Interviewer: What is the target, and where does the binder sit?

Designer: It is an LprI family lysozyme inhibitor from Methylobacter, possibly a single domain. The nanobody covers several strands and neighbouring loops. All structures and binding effects here come from computation, not measurement.

Interviewer: The target sequence is: MLNHKYILTIFLLLTANFVQAEVSAPSFNCKKATTAVEKTICANDTLARLDRKLGEIWKGFIDASNNDTFISRLRQDQARWIKLRDKCKNDIDCISSAYQQRLAVLGADKKLSVFAGQYEKKDIGIMTVYPTGNKNYLISIQTADPEQGAWTCEITGTATENGNQLLVTVGSDHFTARSIDADTITIDPNTEAFKVAENNCGLNGGFFYTYRKIDWQVSR

The starting nanobody, our first parent, is: EVQLQESGGGLVQAGGSLRLSCAASGSISSNDAMGWYRQAPGKQREVVAVIFSNGWALYVDSVKGRFTISRDNAKNTVYLQMNSLKPEDTAVYYCNVIEGKGGGLSEWGKGTLVTVSS

Backbone model:
Amino acid sequence: MLNHKYILTIFLLLTANFVQAEVSAPSFNCKKATTAVEKTICANDTLARLDRKLGEIWKGFIDASNNDTFISRLRQDQARWIKLRDKCKNDIDCISSAYQQRLAVLGADKKLSVFAGQYEKKDIGIMTVYPTGNKNYLISIQTADPEQGAWTCEITGTATENGNQLLVTVGSDHFTARSIDADTITIDPNTEAFKVAENNCGLNGGFFYTYRKIDWQVSR
Amino acid sequence: EVQLQESGGGLVQAGGSLRLSCAASGSISSNDAMGWYRQAPGKQREVVAVIFSNGWALYVDSVKGRFTISRDNAKNTVYLQMNSLKPEDTAVYYCNVIEGKGGGLSEWGKGTLVTVSS
């Protein structure tokens, strides 16, 4: 009788202690959150999920290249966006809108960013197209020999949008990437593209493929 | 001059697992890609997987979902985790370093034998 009474009391206290709803973890450590916007994200499940989704896409872009200049420019652009986001303070709708627009710009919404995103040629390579604003982009391409594994290509460049094309500059050389549709970019073999391959690929290497946009979280 | 040393091969039953290692030493760049290759008796050497220094990897269709390539850039070492092994995976396994701009594969090592029994 005494034990039954204490068991009920302990159980009720334990259930009361576990009533708190779970909030999804964002991409950053909430114990180190210092700004009004960070604290608001940590307290709001929807914002935390948006932040984690953006963090995964961001990590995908960072991991797609080993070029220090490319990575540094991506980090600078992300820092710029974070300063703009932080102007929202604790306004949940402002923060949500900032994340949804950023996700769309980085290629999560094909209607807003036809070129931006991560692309693959299955079993051969990946291409990353990162928007820097004003119809300008950073581009990174990595390919490997699908038959013998004897060569690789590593292309890093800047690009300007012109209609359905990206005019890509790689050092003193250039080539064109052409949008087939919202999911597909092709690089045709031509004299300009071969020149880029000569300077950035192993012997007989190339990157002249049709690349299909990956779901925005598939990059690794 | 690059020197390659493969290890970790052996006899395993179908469905089993093995982990191969390859240490590369000599004149190599930490930015060079690395790969695993295999040669079955009476067949040409074929690529299995390639990994770039940033960890991005490519696989041939026959091993996707079963094999995982990884690397330790500080040690210039590449690994191949082979799961769900099949008799068709029986081969001598080789690693190599793939030099980018104007380059290619280094000289082959001795390889390591993997035998998968029914």

Designer: Numbering is sequential along each chain. Replaced residues are the binder's, and the partners they touch are the target's.

Interviewer: G100 grazes T152, C201 and G202, G102 bonds backbone to backbone with C201, and L105 rests on A150. With G100K+G102S+L105P, which way does binding move?

Designer: Sharply downward, the prediction says. No reliable pose emerges. Losing two glycines and adding proline may restrict CDR3 too much.

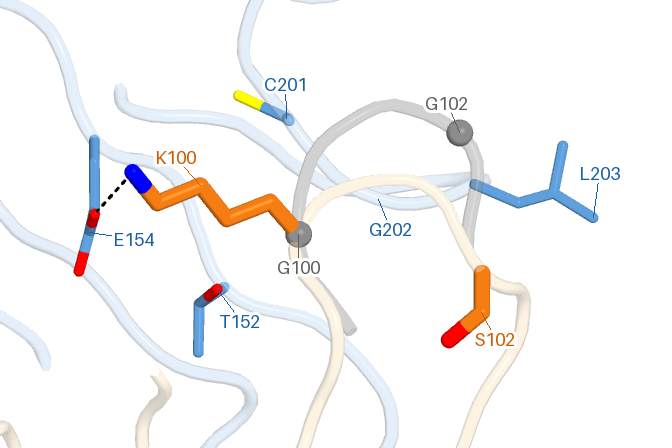
G100K+G102S near target T152, C201 and G202, with old side chains gray, new ones orange and target residues blue. Dashes in these pictures mark polar contacts in a single prediction; the discussion ignores those that don't recur across predictions.

Interviewer: V50 grazes A144 and G149, G103 bonds to L203's backbone, and G104 brushes A150. Does V50M+G103A+G104E undermine the parent?

Designer: Yes, severely, as modelled. M50 packs against A144 and G149, and A103 against W151 and G202, but E104 finds no steady partner. Binder K101 loses N199 and binder G102 loses C201, suggesting a disturbed loop.

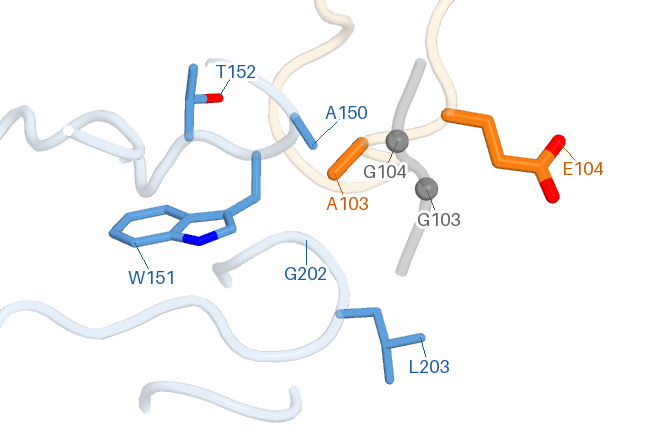
G103A+G104E near target A150, W151 and L203.

Interviewer: S53 hydrogen-bonds to N66, I98 lies against W151 and T152, and G104 skims A150. True or false: S53Q+I98S+G104N favors binding.

Designer: False; predicted binding falls steeply, with no dependable pose. Serine may be too small and polar to cover target W151, though the replacements aren't tested separately.

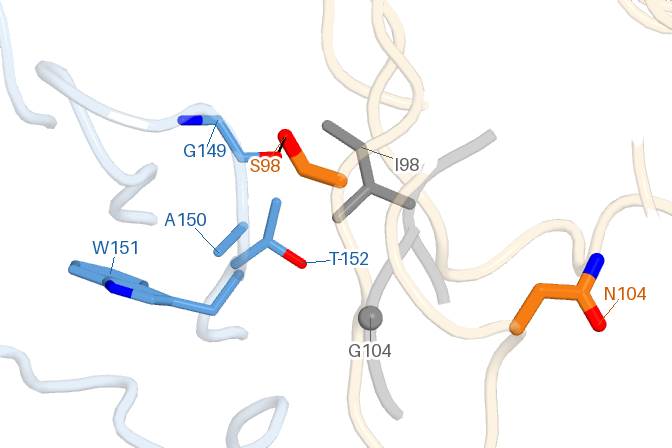
I98S+G104N near target A150, W151 and T152.

Interviewer: N54 touches S65 and N66 and hydrogen-bonds to Q142, while G103 bonds to L203. Where would N54Y+G103M take binding?

Designer: Far downward, most likely. The pose is uncertain, so contacts offer no explanation. Both replacements add bulk where hydrogen bonds had formed.

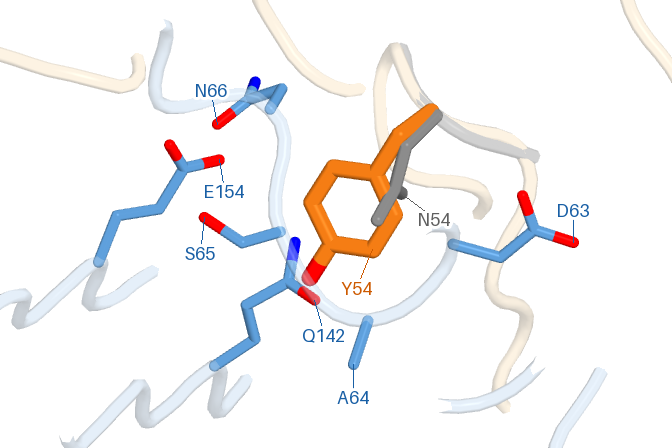
N54Y overlaid on the parent's pose, near target S65, N66 and Q142.

Interviewer: L58 meets D123, I124 and A144, K101 meets N199, and G104 skims A150. Does L58Y+K101R+G104D weaken the parent?

Designer: Yes, greatly, by prediction. No trustworthy pose results, leaving the cause open.

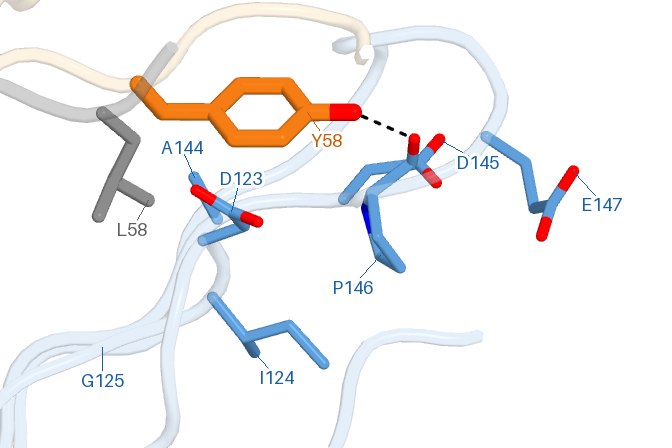
L58Y near target D123, I124 and A144.

Interviewer: F52 spans Q142, A144, T152 and E154. True or false: F52L+G104A, which also alters that glycine beside A150, favors binding.

Designer: False; it is expected to disfavor binding strongly. L52 keeps only Q142, suggesting leucine cannot cover the strands as a flat ring does. A104 still just grazes A150. Binder W56 gains E120, but binder K101 and G103 lose their partners.

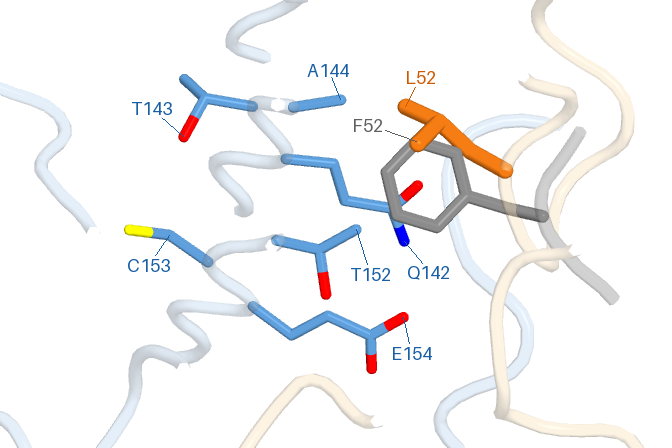
F52L near target Q142, A144, T152 and E154.

Interviewer: W56 lies over I124, G125, I126 and Q142, and G102 bonds to C201. Which direction for W56Y+G102D?

Designer: Upward, most likely, and this becomes the parent. Y56 packs against G125 and I126 and hydrogen-bonds to G125's backbone, while D102 preserves the C201 bond. Tyrosine's combination of ring and polar tip may help, though credit belongs to the pair.

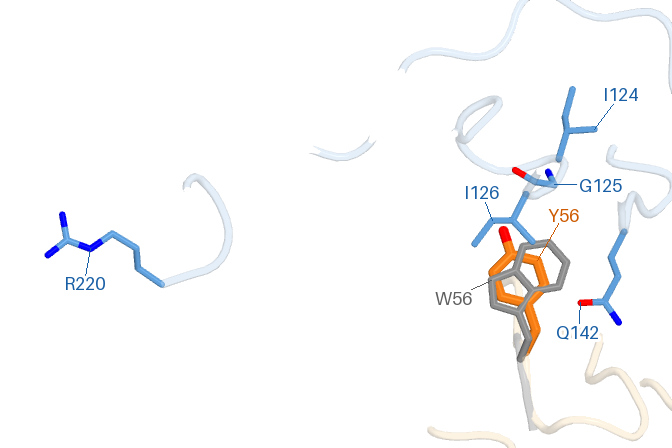
W56Y near target I124, G125 and I126.

Interviewer: A33 brushes T152, Y56 holds G125 and I126, and I98 covers W151 and T152. Does A33M+Y56P+I98L undercut that?

Designer: Yes, heavily, in the prediction, and no convincing pose appears. Proline lacks tyrosine's reach and could distort CDR2.

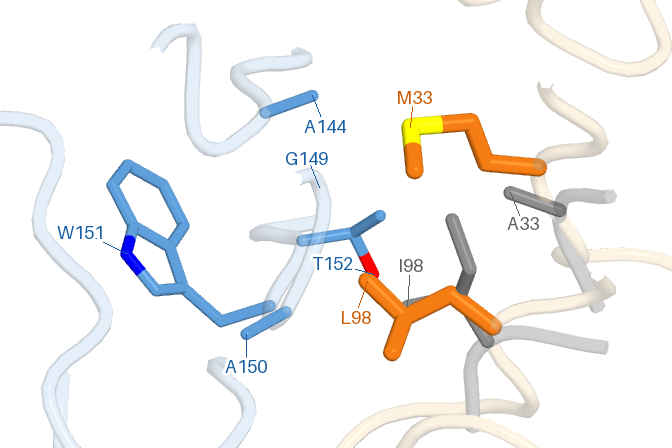
I98L+A33M near target W151 and T152.

Interviewer: In this parent, G100 makes a backbone bond with G202, and D102 one with C201. True or false: G100K+D102S favors binding.

Designer: False; computed binding drops far. K100 forms a salt bridge with E154, but S102 has no stable contact, and binder K101 and G103 let go of N199 and L203. One charge pair apparently cannot repay a loosened loop.

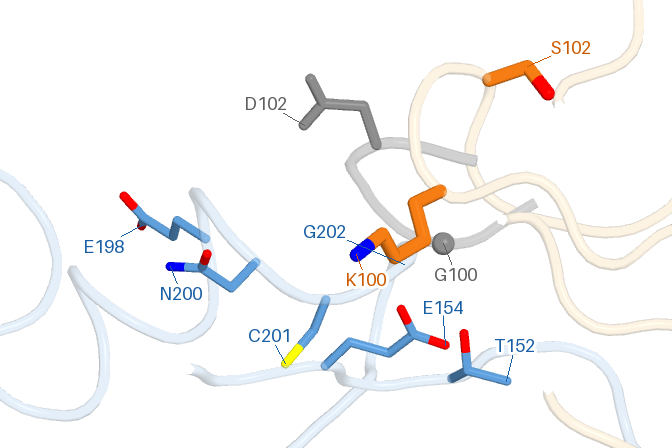
G100K+D102S near target E154, C201 and G202.

Interviewer: F52 covers Q142, T143, A144, T152 and E154, and I98 covers W151 and T152. How would binding move with F52V+I98M?

Designer: Steeply downward, as predicted, without a credible pose. Shrinking the ring may again leave the strands uncovered, though methionine could contribute.

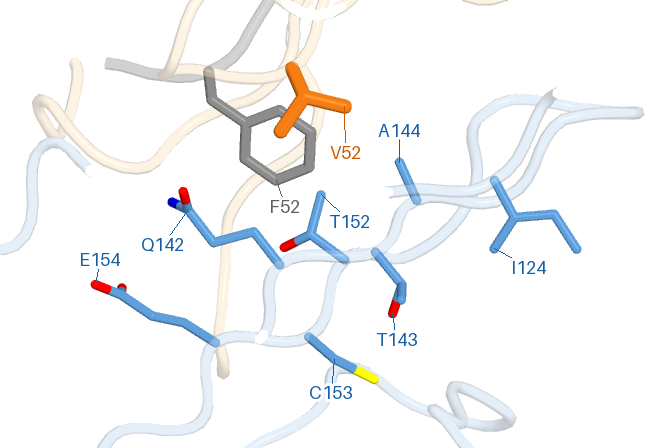
F52V near target Q142, A144 and T152.

Interviewer: N54 bonds to Q142 and D63's backbone, Y56 holds G125 and I126, and E99 grazes G202. Does N54Q+Y56L+E99R undermine the parent?

Designer: No, it is predicted to build on it, becoming the new parent. The pose shifts. Q54 and L56 both bond to N66 through their backbones, L56 packs among A64, N66, I126 and Q142, and R99 makes backbone bonds with A150 and T152. Binder A33 settles on T152, binder Y37 trades its G149 bond for D145 and contacts P146, and binder V47 leaves Q148 and G149. The gain may reflect this whole reseating.

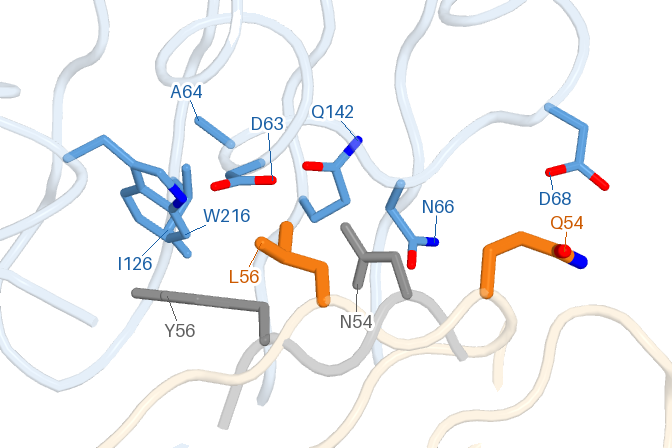
Y56L+N54Q near target A64, N66, I126 and Q142.

Interviewer: F52 now touches N66, Q142, T143 and A144, Q54 holds N66, and L56 sits between A64 and I126. True or false: F52S+Q54S+L56D favors binding.

Designer: False; modelled binding is much weaker. The pose moves again, and S52 scarcely reaches the target. S54 bonds to E154 and D56 to S65, N66 and Q142, but D56 also nears negatively charged E154. Repulsion and lost hydrophobic packing probably outweigh those bonds.

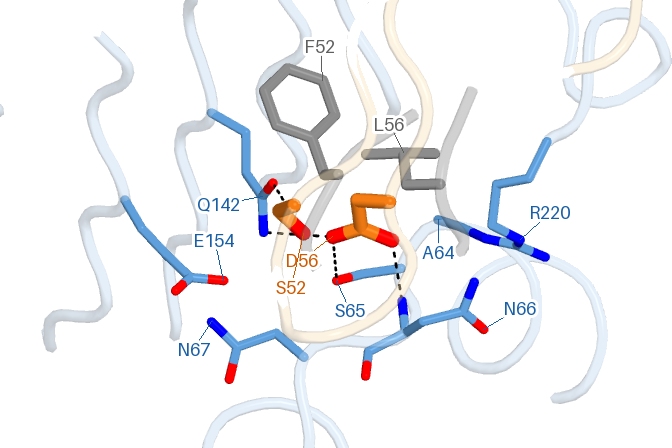
L56D+F52S near target S65, N66, Q142 and E154.

Interviewer: S53 and L56 both bond to N66, and G100 brushes T152, C201 and G202. Which way with S53F+L56I+G100I?

Designer: Far downward, most likely, with no settled pose. Large side chains at 53 and 100 may crowd the interface, so L56I cannot be judged alone.

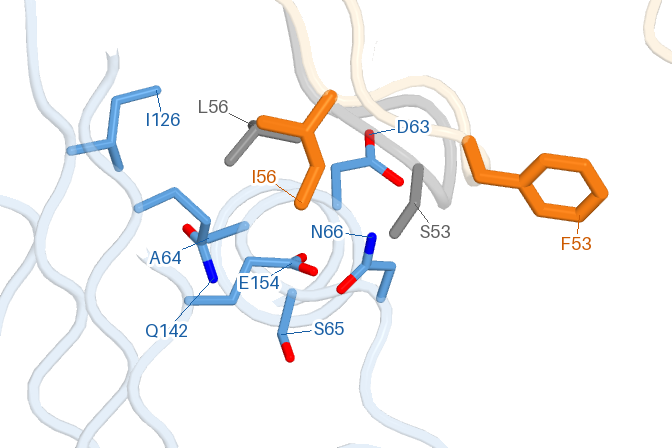
L56I+S53F near target A64, N66 and I126.

Interviewer: F52 spans N66 and Q142 through A144, and L56 contacts A64, N66, I126 and Q142. Does F52Y+L56N compromise the parent?

Designer: Yes, markedly, according to the prediction. Y52 keeps only Q142 and T143, while N56 touches D63 and bonds to Q142. Binder Q54 loses its N66 bond and binder R99 its A150 bond. Added polarity may unseat CDR2.

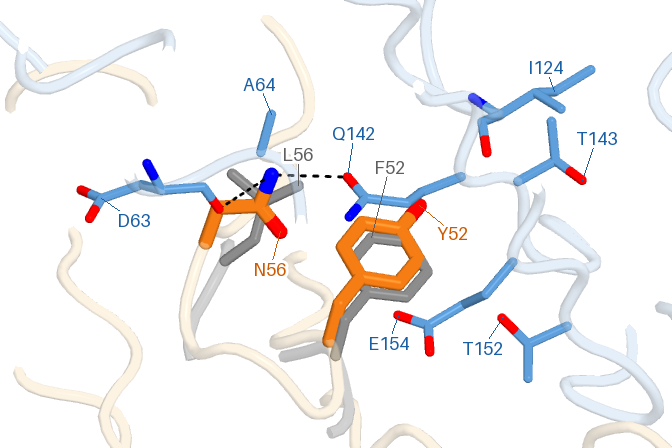
L56N+F52Y near target D63, Q142 and T143.

Interviewer: A33 rests on T152, Q54 holds N66, and L56 nestles between A64 and I126. True or false: A33N+Q54F+L56T favors binding.

Designer: False; a large loss is predicted. N33 bonds to T152 and F54 retains N66, but T56 only skims leucine's partners, and binder S53 and G55 lose their N66 bonds. Threonine may be too short to brace the loop.

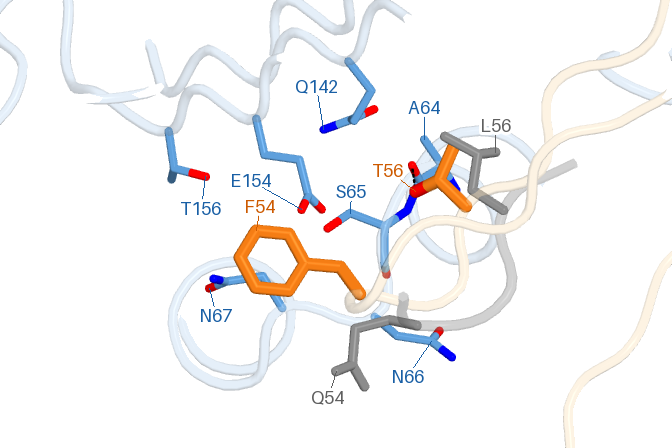
L56T+Q54F near target A64, N66 and Q142.

Interviewer: Which design is best overall?

Designer: The one carrying N54Q+W56L+E99R+G102D relative to the start, with stronger predicted binding and a confidently modelled interface: EVQLQESGGGLVQAGGSLRLSCAASGSISSNDAMGWYRQAPGKQREVVAVIFSQGLALYVDSVKGRFTISRDNAKNTVYLQMNSLKPEDTAVYYCNVIRGKDGGLSEWGKGTLVTVSS

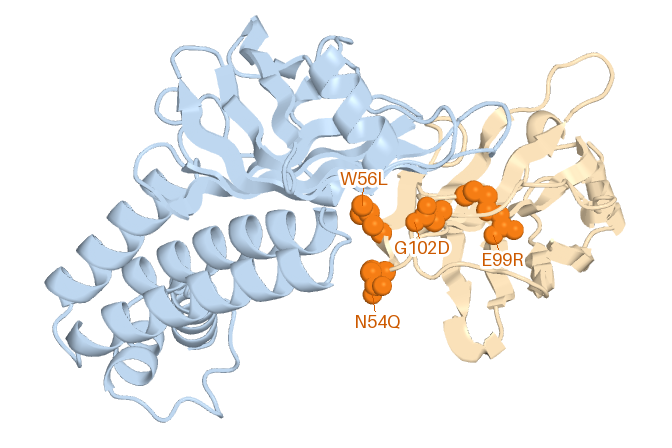
The final complex, target pale blue and binder pale orange, with changed side chains as orange spheres.

Interviewer: What does this target want from a binder?

Designer: The predictions favor phenylalanine at binder 52 over target Q142 to A144, and a sizeable hydrophobic side chain at 56, best as leucine alongside Q54 and R99. Binder residues 53 to 56 hydrogen-bond around target N66, with small serine at 53. In CDR3, I98 covers target W151 and R99 pairs through its backbone with A150 and T152. Framework Y37 holds target D145 and P146, while binder D61 and K64 form salt bridges with target K122 and E120.

The predictions disfavor shrinking 52, short polar residues at 56, and replacing binder glycines 100, 103 and 104, although 102 accepts aspartate. Since every variant combines replacements, these preferences remain inferences.